Nanobody substitutions against 6-carboxy-5,6,7,8-tetrahydropterin synthase

The target was 6-carboxy-5,6,7,8-tetrahydropterin synthase: MISCTRKIEFDAAHRVVGHQGKCYKLHGHRYIVEATFVAKELSDIGMVIDFSDIKEKLGGWVGKNWDHNAILNISDKILGDQISSNIEQTIYYMDQNPTAENMAKHLLHVICPQLFKDSGIKCIKIRLYETPNCYAEAEKQ

The starting nanobody, numbered sequentially and not by an antibody scheme, was: QVQLVESGGGLVQVGGSLRLSCVVSGSTFALSLVGWYRQAPGKRREMVADIDAQDDADYAGSVKGRFTISRDNAKKTSYLQMNNVKPEDTGVYYCRLYLTLTYWGQGTQVTVSS

All structures and binding effects described here came from computation, with none measured.

The first step was L33P/L99E. The nanobody's Leu33, in CDR1, rested on target Val110, while its Leu99, in CDR3, grazed target His106, Val110 and Gln114. The modelled interface was essentially unchanged, so the starting sequence remained the working design. Pro33 still met Val110, Glu99 found no lasting partner, and nanobody Leu31 left target Lys117. Neither replaced leucine appeared essential.

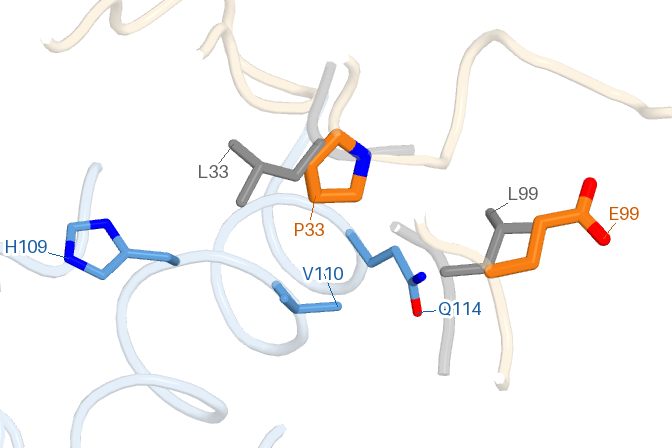
L33P/L99E is shown with target His109, Val110 and Gln114, with old side chains gray, new ones orange and target residues blue. In every panel, a dashed line is a polar contact in that particular model; the discussion ignores those that don't recur across predictions.

D52Y replaced a CDR2 aspartate that lay against target Pro113 and formed a salt bridge with target Lys140. The substitution was expected to hurt greatly. No reliable pose emerged, though a bulky, neutral ring would presumably forfeit the charge pairing.

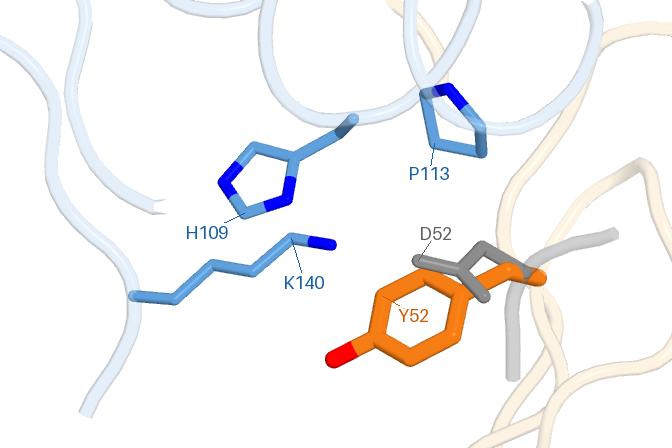
D52Y is shown with target His109, Pro113 and Lys140.

Q54L changed a CDR2 glutamine that touched target Pro113, Phe116 and Lys117 and hydrogen-bonded to the backbone of Phe116 and Ile121. The modelled interface deteriorated sharply, and the nanobody could not be placed with confidence. Leucine's side chain cannot form hydrogen bonds, which probably cost the loop an anchor.

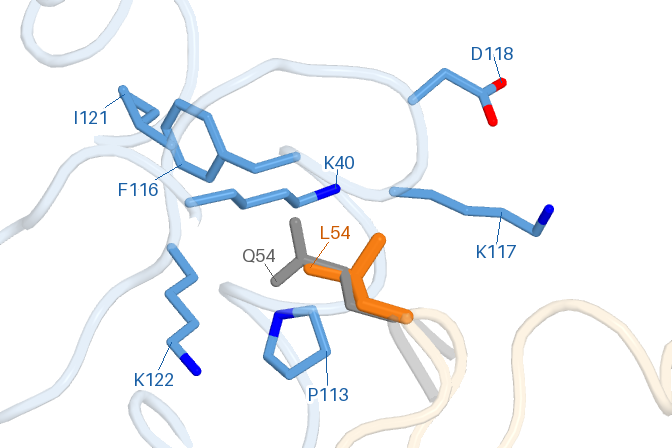
Q54L, laid onto the earlier design's pose, is shown with target Pro113, Phe116, Lys117 and Ile121.

Next came T102E in CDR3, where the threonine hydrogen-bonded to target Asp95 through both backbone and side chain. This was expected to hurt. The pose was uncertain, but repulsion between the new carboxylate and Asp95 was a plausible cause.

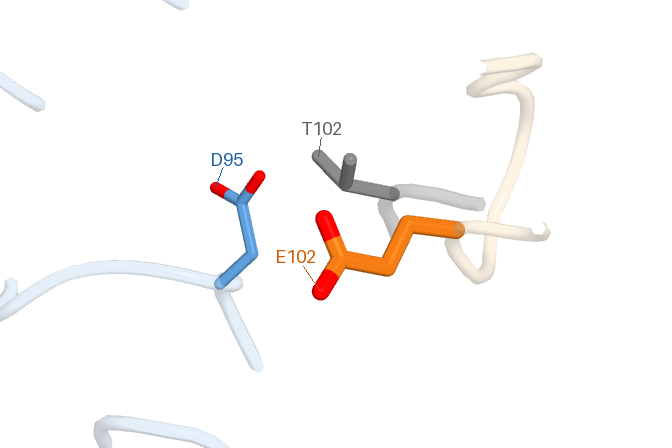
T102E is shown with target Asp95.

T100Q lengthened a CDR3 residue that only brushed target Tyr92 and Tyr93. The modelled interface improved greatly, and the variant became the working design. Gln100 lay against Tyr92 and hydrogen-bonded to the backbone of Tyr93, suggesting that its amide reached a strand that threonine was too short to engage. Nanobody Leu101 also gained contact with target Asp95, and Leu31 shifted its packing from target Lys117 to Gln114.

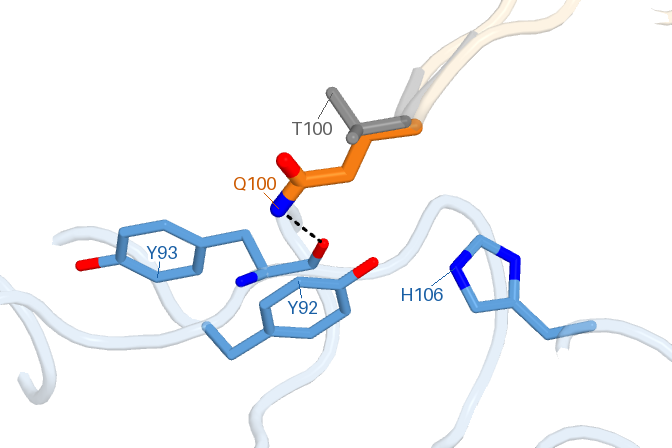
T100Q is shown with target Tyr92, Tyr93 and His106.

L101G removed the neighboring side chain, which sat against target Ile74, Met94 and Asp95. The modelled interface deteriorated. Glycine kept only a faint contact with Asp95, and nanobody Leu31 lost its packing against target Gln114. The leucine had probably been covering a small hydrophobic patch.

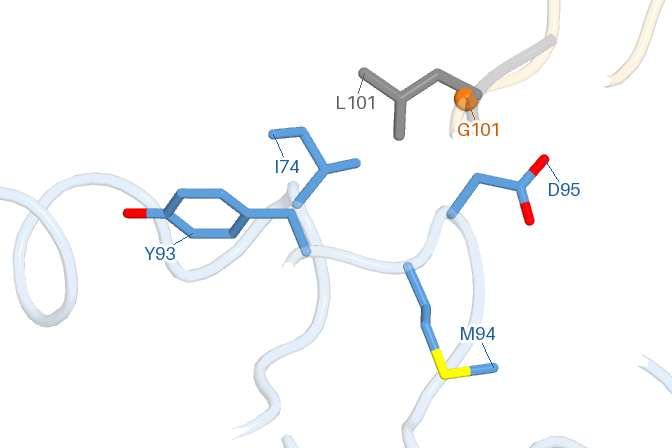
L101G is shown with target Ile74, Tyr93, Met94 and Asp95.

Q100F exchanged the glutamine that engaged target Tyr92 and the Tyr93 backbone for an aromatic residue. It was expected to hurt badly. Phe100 made no stable contact, and nanobody Leu101 came away from target Met94 and Asp95. Despite the nearby tyrosines, this site seemed to reward a backbone hydrogen bond over a chance to stack rings.

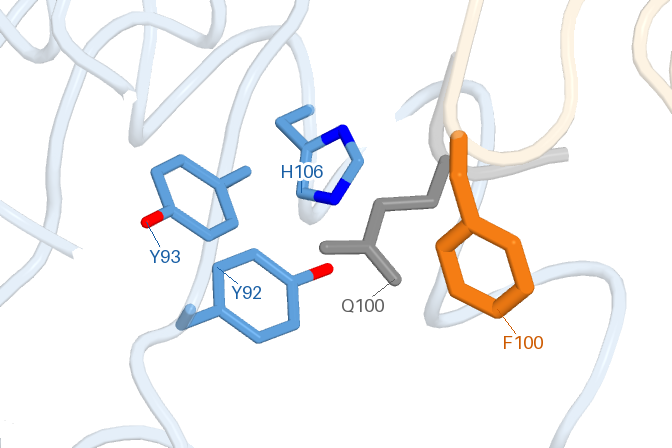
Q100F is shown with target Tyr92, Tyr93 and His106.

In D58E/T102A, the CDR2 aspartate had no regular partner, while the threonine held its hydrogen bonds to target Asp95. Together the substitutions were expected to help, and both entered the working design. Glu58 just reached target His109, Lys140 and Gln141. Ala102 packed against Asp95 and kept the backbone bond, although nanobody Tyr98 lost its hydrogen bond to target His106. The threonine hydroxyl was apparently dispensable, and a longer acid may have suited Lys140, but neither substitution was tested alone.

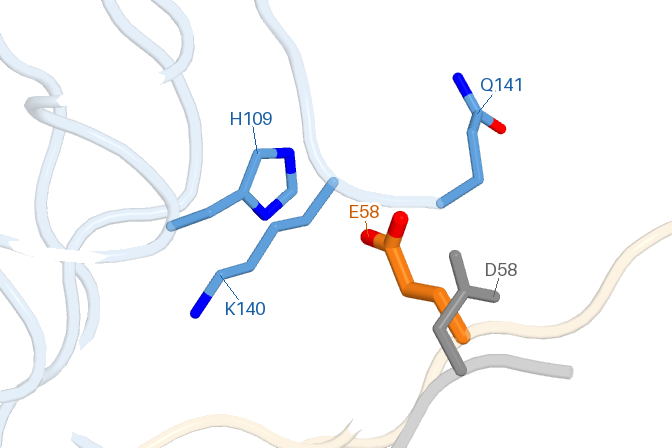
D58E is shown with target His109, Lys140 and Gln141.

A30P/Y98F altered a CDR1 alanine that skimmed target Lys117 and a CDR3 tyrosine lying against target Asp95 and Val110. With this pair the modelled interface deteriorated. Phe98 kept only Val110, while nanobody Pro30 and Ala53 picked up target Gln114. Two backbone hydrogen bonds disappeared, from nanobody Leu31 to target Gln114 and from Ala53 to target Lys117. Proline may have distorted CDR1, though its effect could not be separated from that of Y98F.

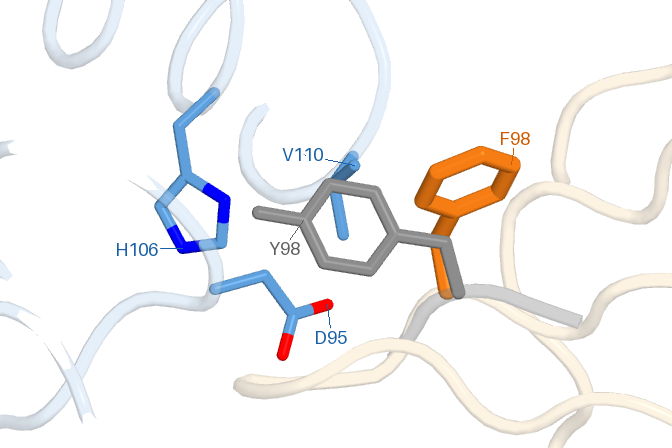
Y98F is shown with target Asp95, His106 and Val110.

D52E/A53L enlarged two CDR2 residues resting on target Pro113. The aspartate also paired with target Lys140, and the alanine's backbone bonded to target Lys117. The combination was expected to hurt severely. Glu52 kept the salt bridge and added a hydrogen bond to target His109, and Leu53 spread over target Pro113, Gln114 and Lys117. However, the backbone bond was gone, and nanobody Leu101 left target Asp95. The extra bulk at either position may have crowded a close fit.

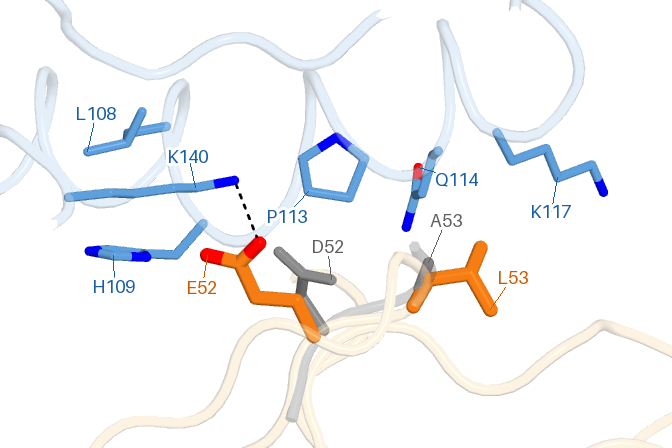
D52E/A53L is shown with target His109, Pro113, Gln114, Lys117 and Lys140.

A30S added a hydroxyl to the alanine at the fringe of target Lys117. It was expected to make little difference and was not kept. Serine made the same glancing contact, as might be expected at the rim of an interface.

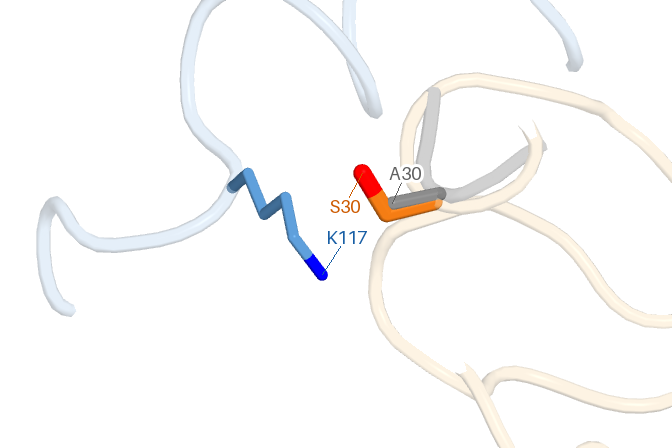
A30S is shown with target Lys117.

A53Q replaced the alanine that sat on target Pro113 and bonded through its backbone to target Lys117. The modelled interface deteriorated greatly. Gln53 touched target Pro113 and Gln114 and hydrogen-bonded to the backbone of target Val110, but the Lys117 bond was lost. Leucine had lost it too, suggesting that a small side chain let the loop approach closely enough to make it.

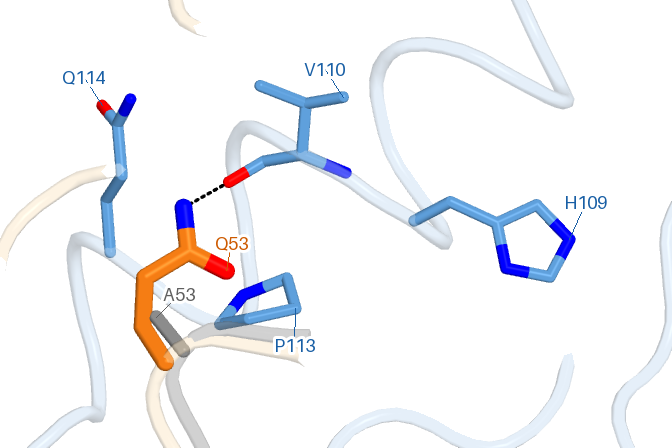
A53Q is shown with target His109, Val110, Pro113 and Gln114.

Y98Q put a flexible amide in place of the ring that contacted target Asp95 and Val110. This step was expected to help and was carried into the working design. Gln98 retained Val110, while nanobody Arg96 gained a salt bridge with Asp95 and the backbone of nanobody Leu99 bonded to target Gln114. The benefit was probably indirect, with a slimmer residue letting the rest of CDR3 settle.

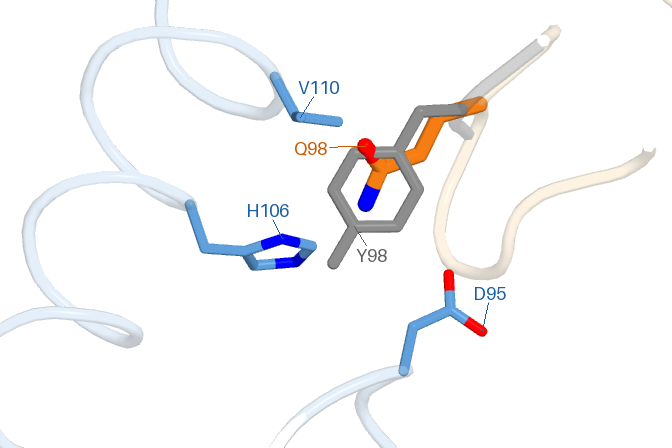
Y98Q is shown with target Asp95, His106 and Val110.

L101K introduced a charge where leucine now covered target Ile74, Tyr93, Met94 and Asp95. The modelled interface deteriorated. Lys101 hardly reached Asp95 and formed no salt bridge, and nanobody Leu99 lost its bond to target Gln114. As with glycine, the likely cost was the loss of nonpolar packing.

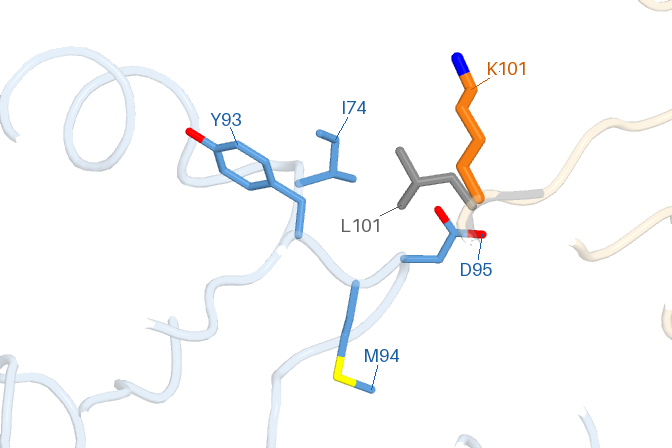
L101K is shown with target Ile74, Tyr93, Met94 and Asp95.

D52I swapped the aspartate at target Pro113 and Lys140 for a branched hydrophobic residue. It was expected to hurt greatly and gave no dependable pose. Any packing that isoleucine could offer the proline apparently did not replace the salt bridge.

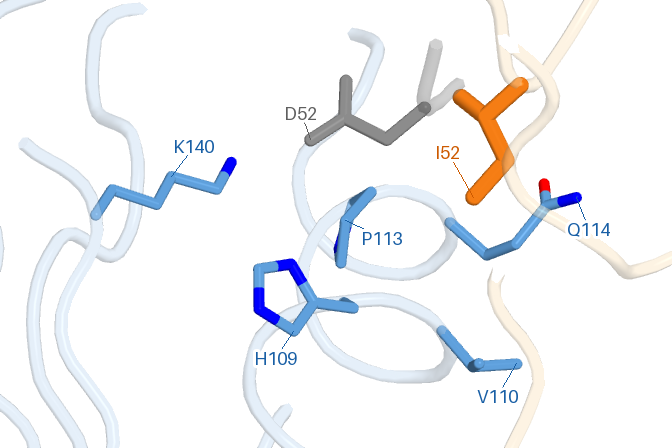
D52I is shown with target His109, Val110, Pro113, Gln114 and Lys140.

D52Y was then tried in the updated working design, where Asp52 still met target Pro113 and Lys140. Again the modelled interface deteriorated sharply. Tyr52 lay against target His109 and made neither original contact. Nanobody Leu33 lost target Val110, and nanobody Gln54 and Asp56 lost their packing against target Lys122, suggesting that the ring also displaced its neighbors.

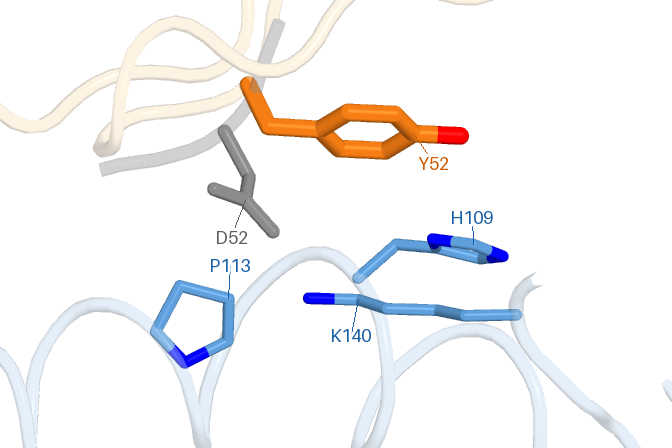
D52Y is shown with target His109, Pro113 and Lys140.

D52N/E58R changed two CDR2 acids: the aspartate paired with target Lys140, and the glutamate that by now touched target Gln141 and bonded to its backbone. The pair was expected to hurt badly, and the binding geometry was left uncertain. Neutralizing one charge and reversing another probably spoiled the match to Lys140, though each substitution's share was unknown.

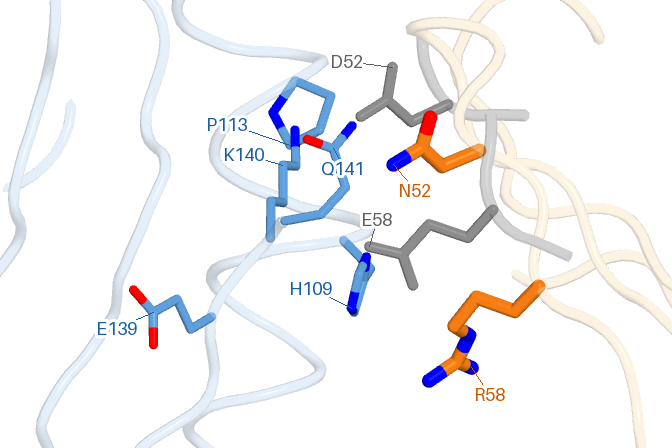
D52N/E58R is shown with target His109, Pro113, Glu139, Lys140 and Gln141.

A30S was repeated with the alanine still only grazing target Lys117. The modelled interface stayed about the same, and alanine was retained. Serine again found no new partner.

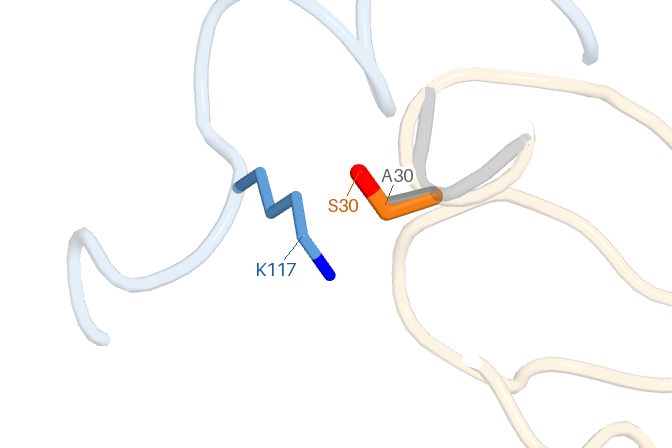
A30S is shown with target Lys117.

The best design overall carried D58E/Y98Q/T100Q/T102A. Its interface was modelled with confidence and was greatly improved over the start: QVQLVESGGGLVQVGGSLRLSCVVSGSTFALSLVGWYRQAPGKRREMVADIDAQDDAEYAGSVKGRFTISRDNAKKTSYLQMNNVKPEDTGVYYCRLQLQLAYWGQGTQVTVSS

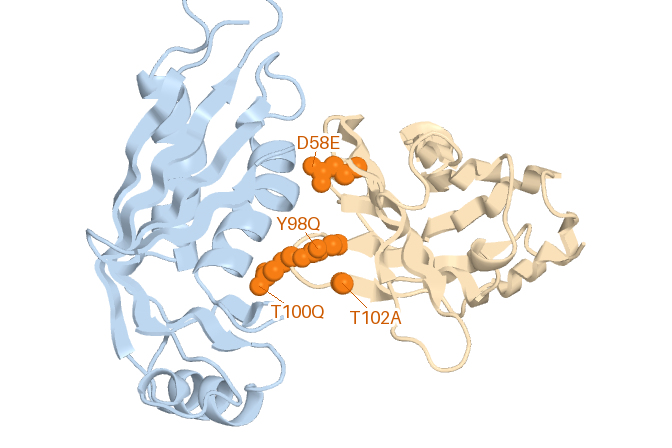
The whole final complex is shown with the target pale blue, the nanobody pale orange and the side chains that differ from the start as orange spheres.

The predictions favored an acidic, closely fitted CDR2. Nanobody Asp52 paired with target Lys140, Asp56 with target Lys122 and Lys140, and Glu58 reached target Gln141. A small Ala53 sat on target Pro113, while the amide of nanobody Gln54 bonded to the target backbone at Phe116 and Ile121. CDR1 contributed Leu31 at target Gln114 and a nonpolar residue 33 at target Val110.

In CDR3, the predictions favored glutamine at 98 beside target Val110, glutamine at 100 for the backbone of target Tyr93, and leucine at 101 over target Ile74 and Met94. Nanobody Arg96 and the backbone of a small, neutral residue 102 held target Asp95. They disfavored removing the charge at nanobody position 52, enlarging 53, replacing the amides at 54 or 100 with hydrophobic groups, putting glycine or lysine at 101, and placing an acid at 102.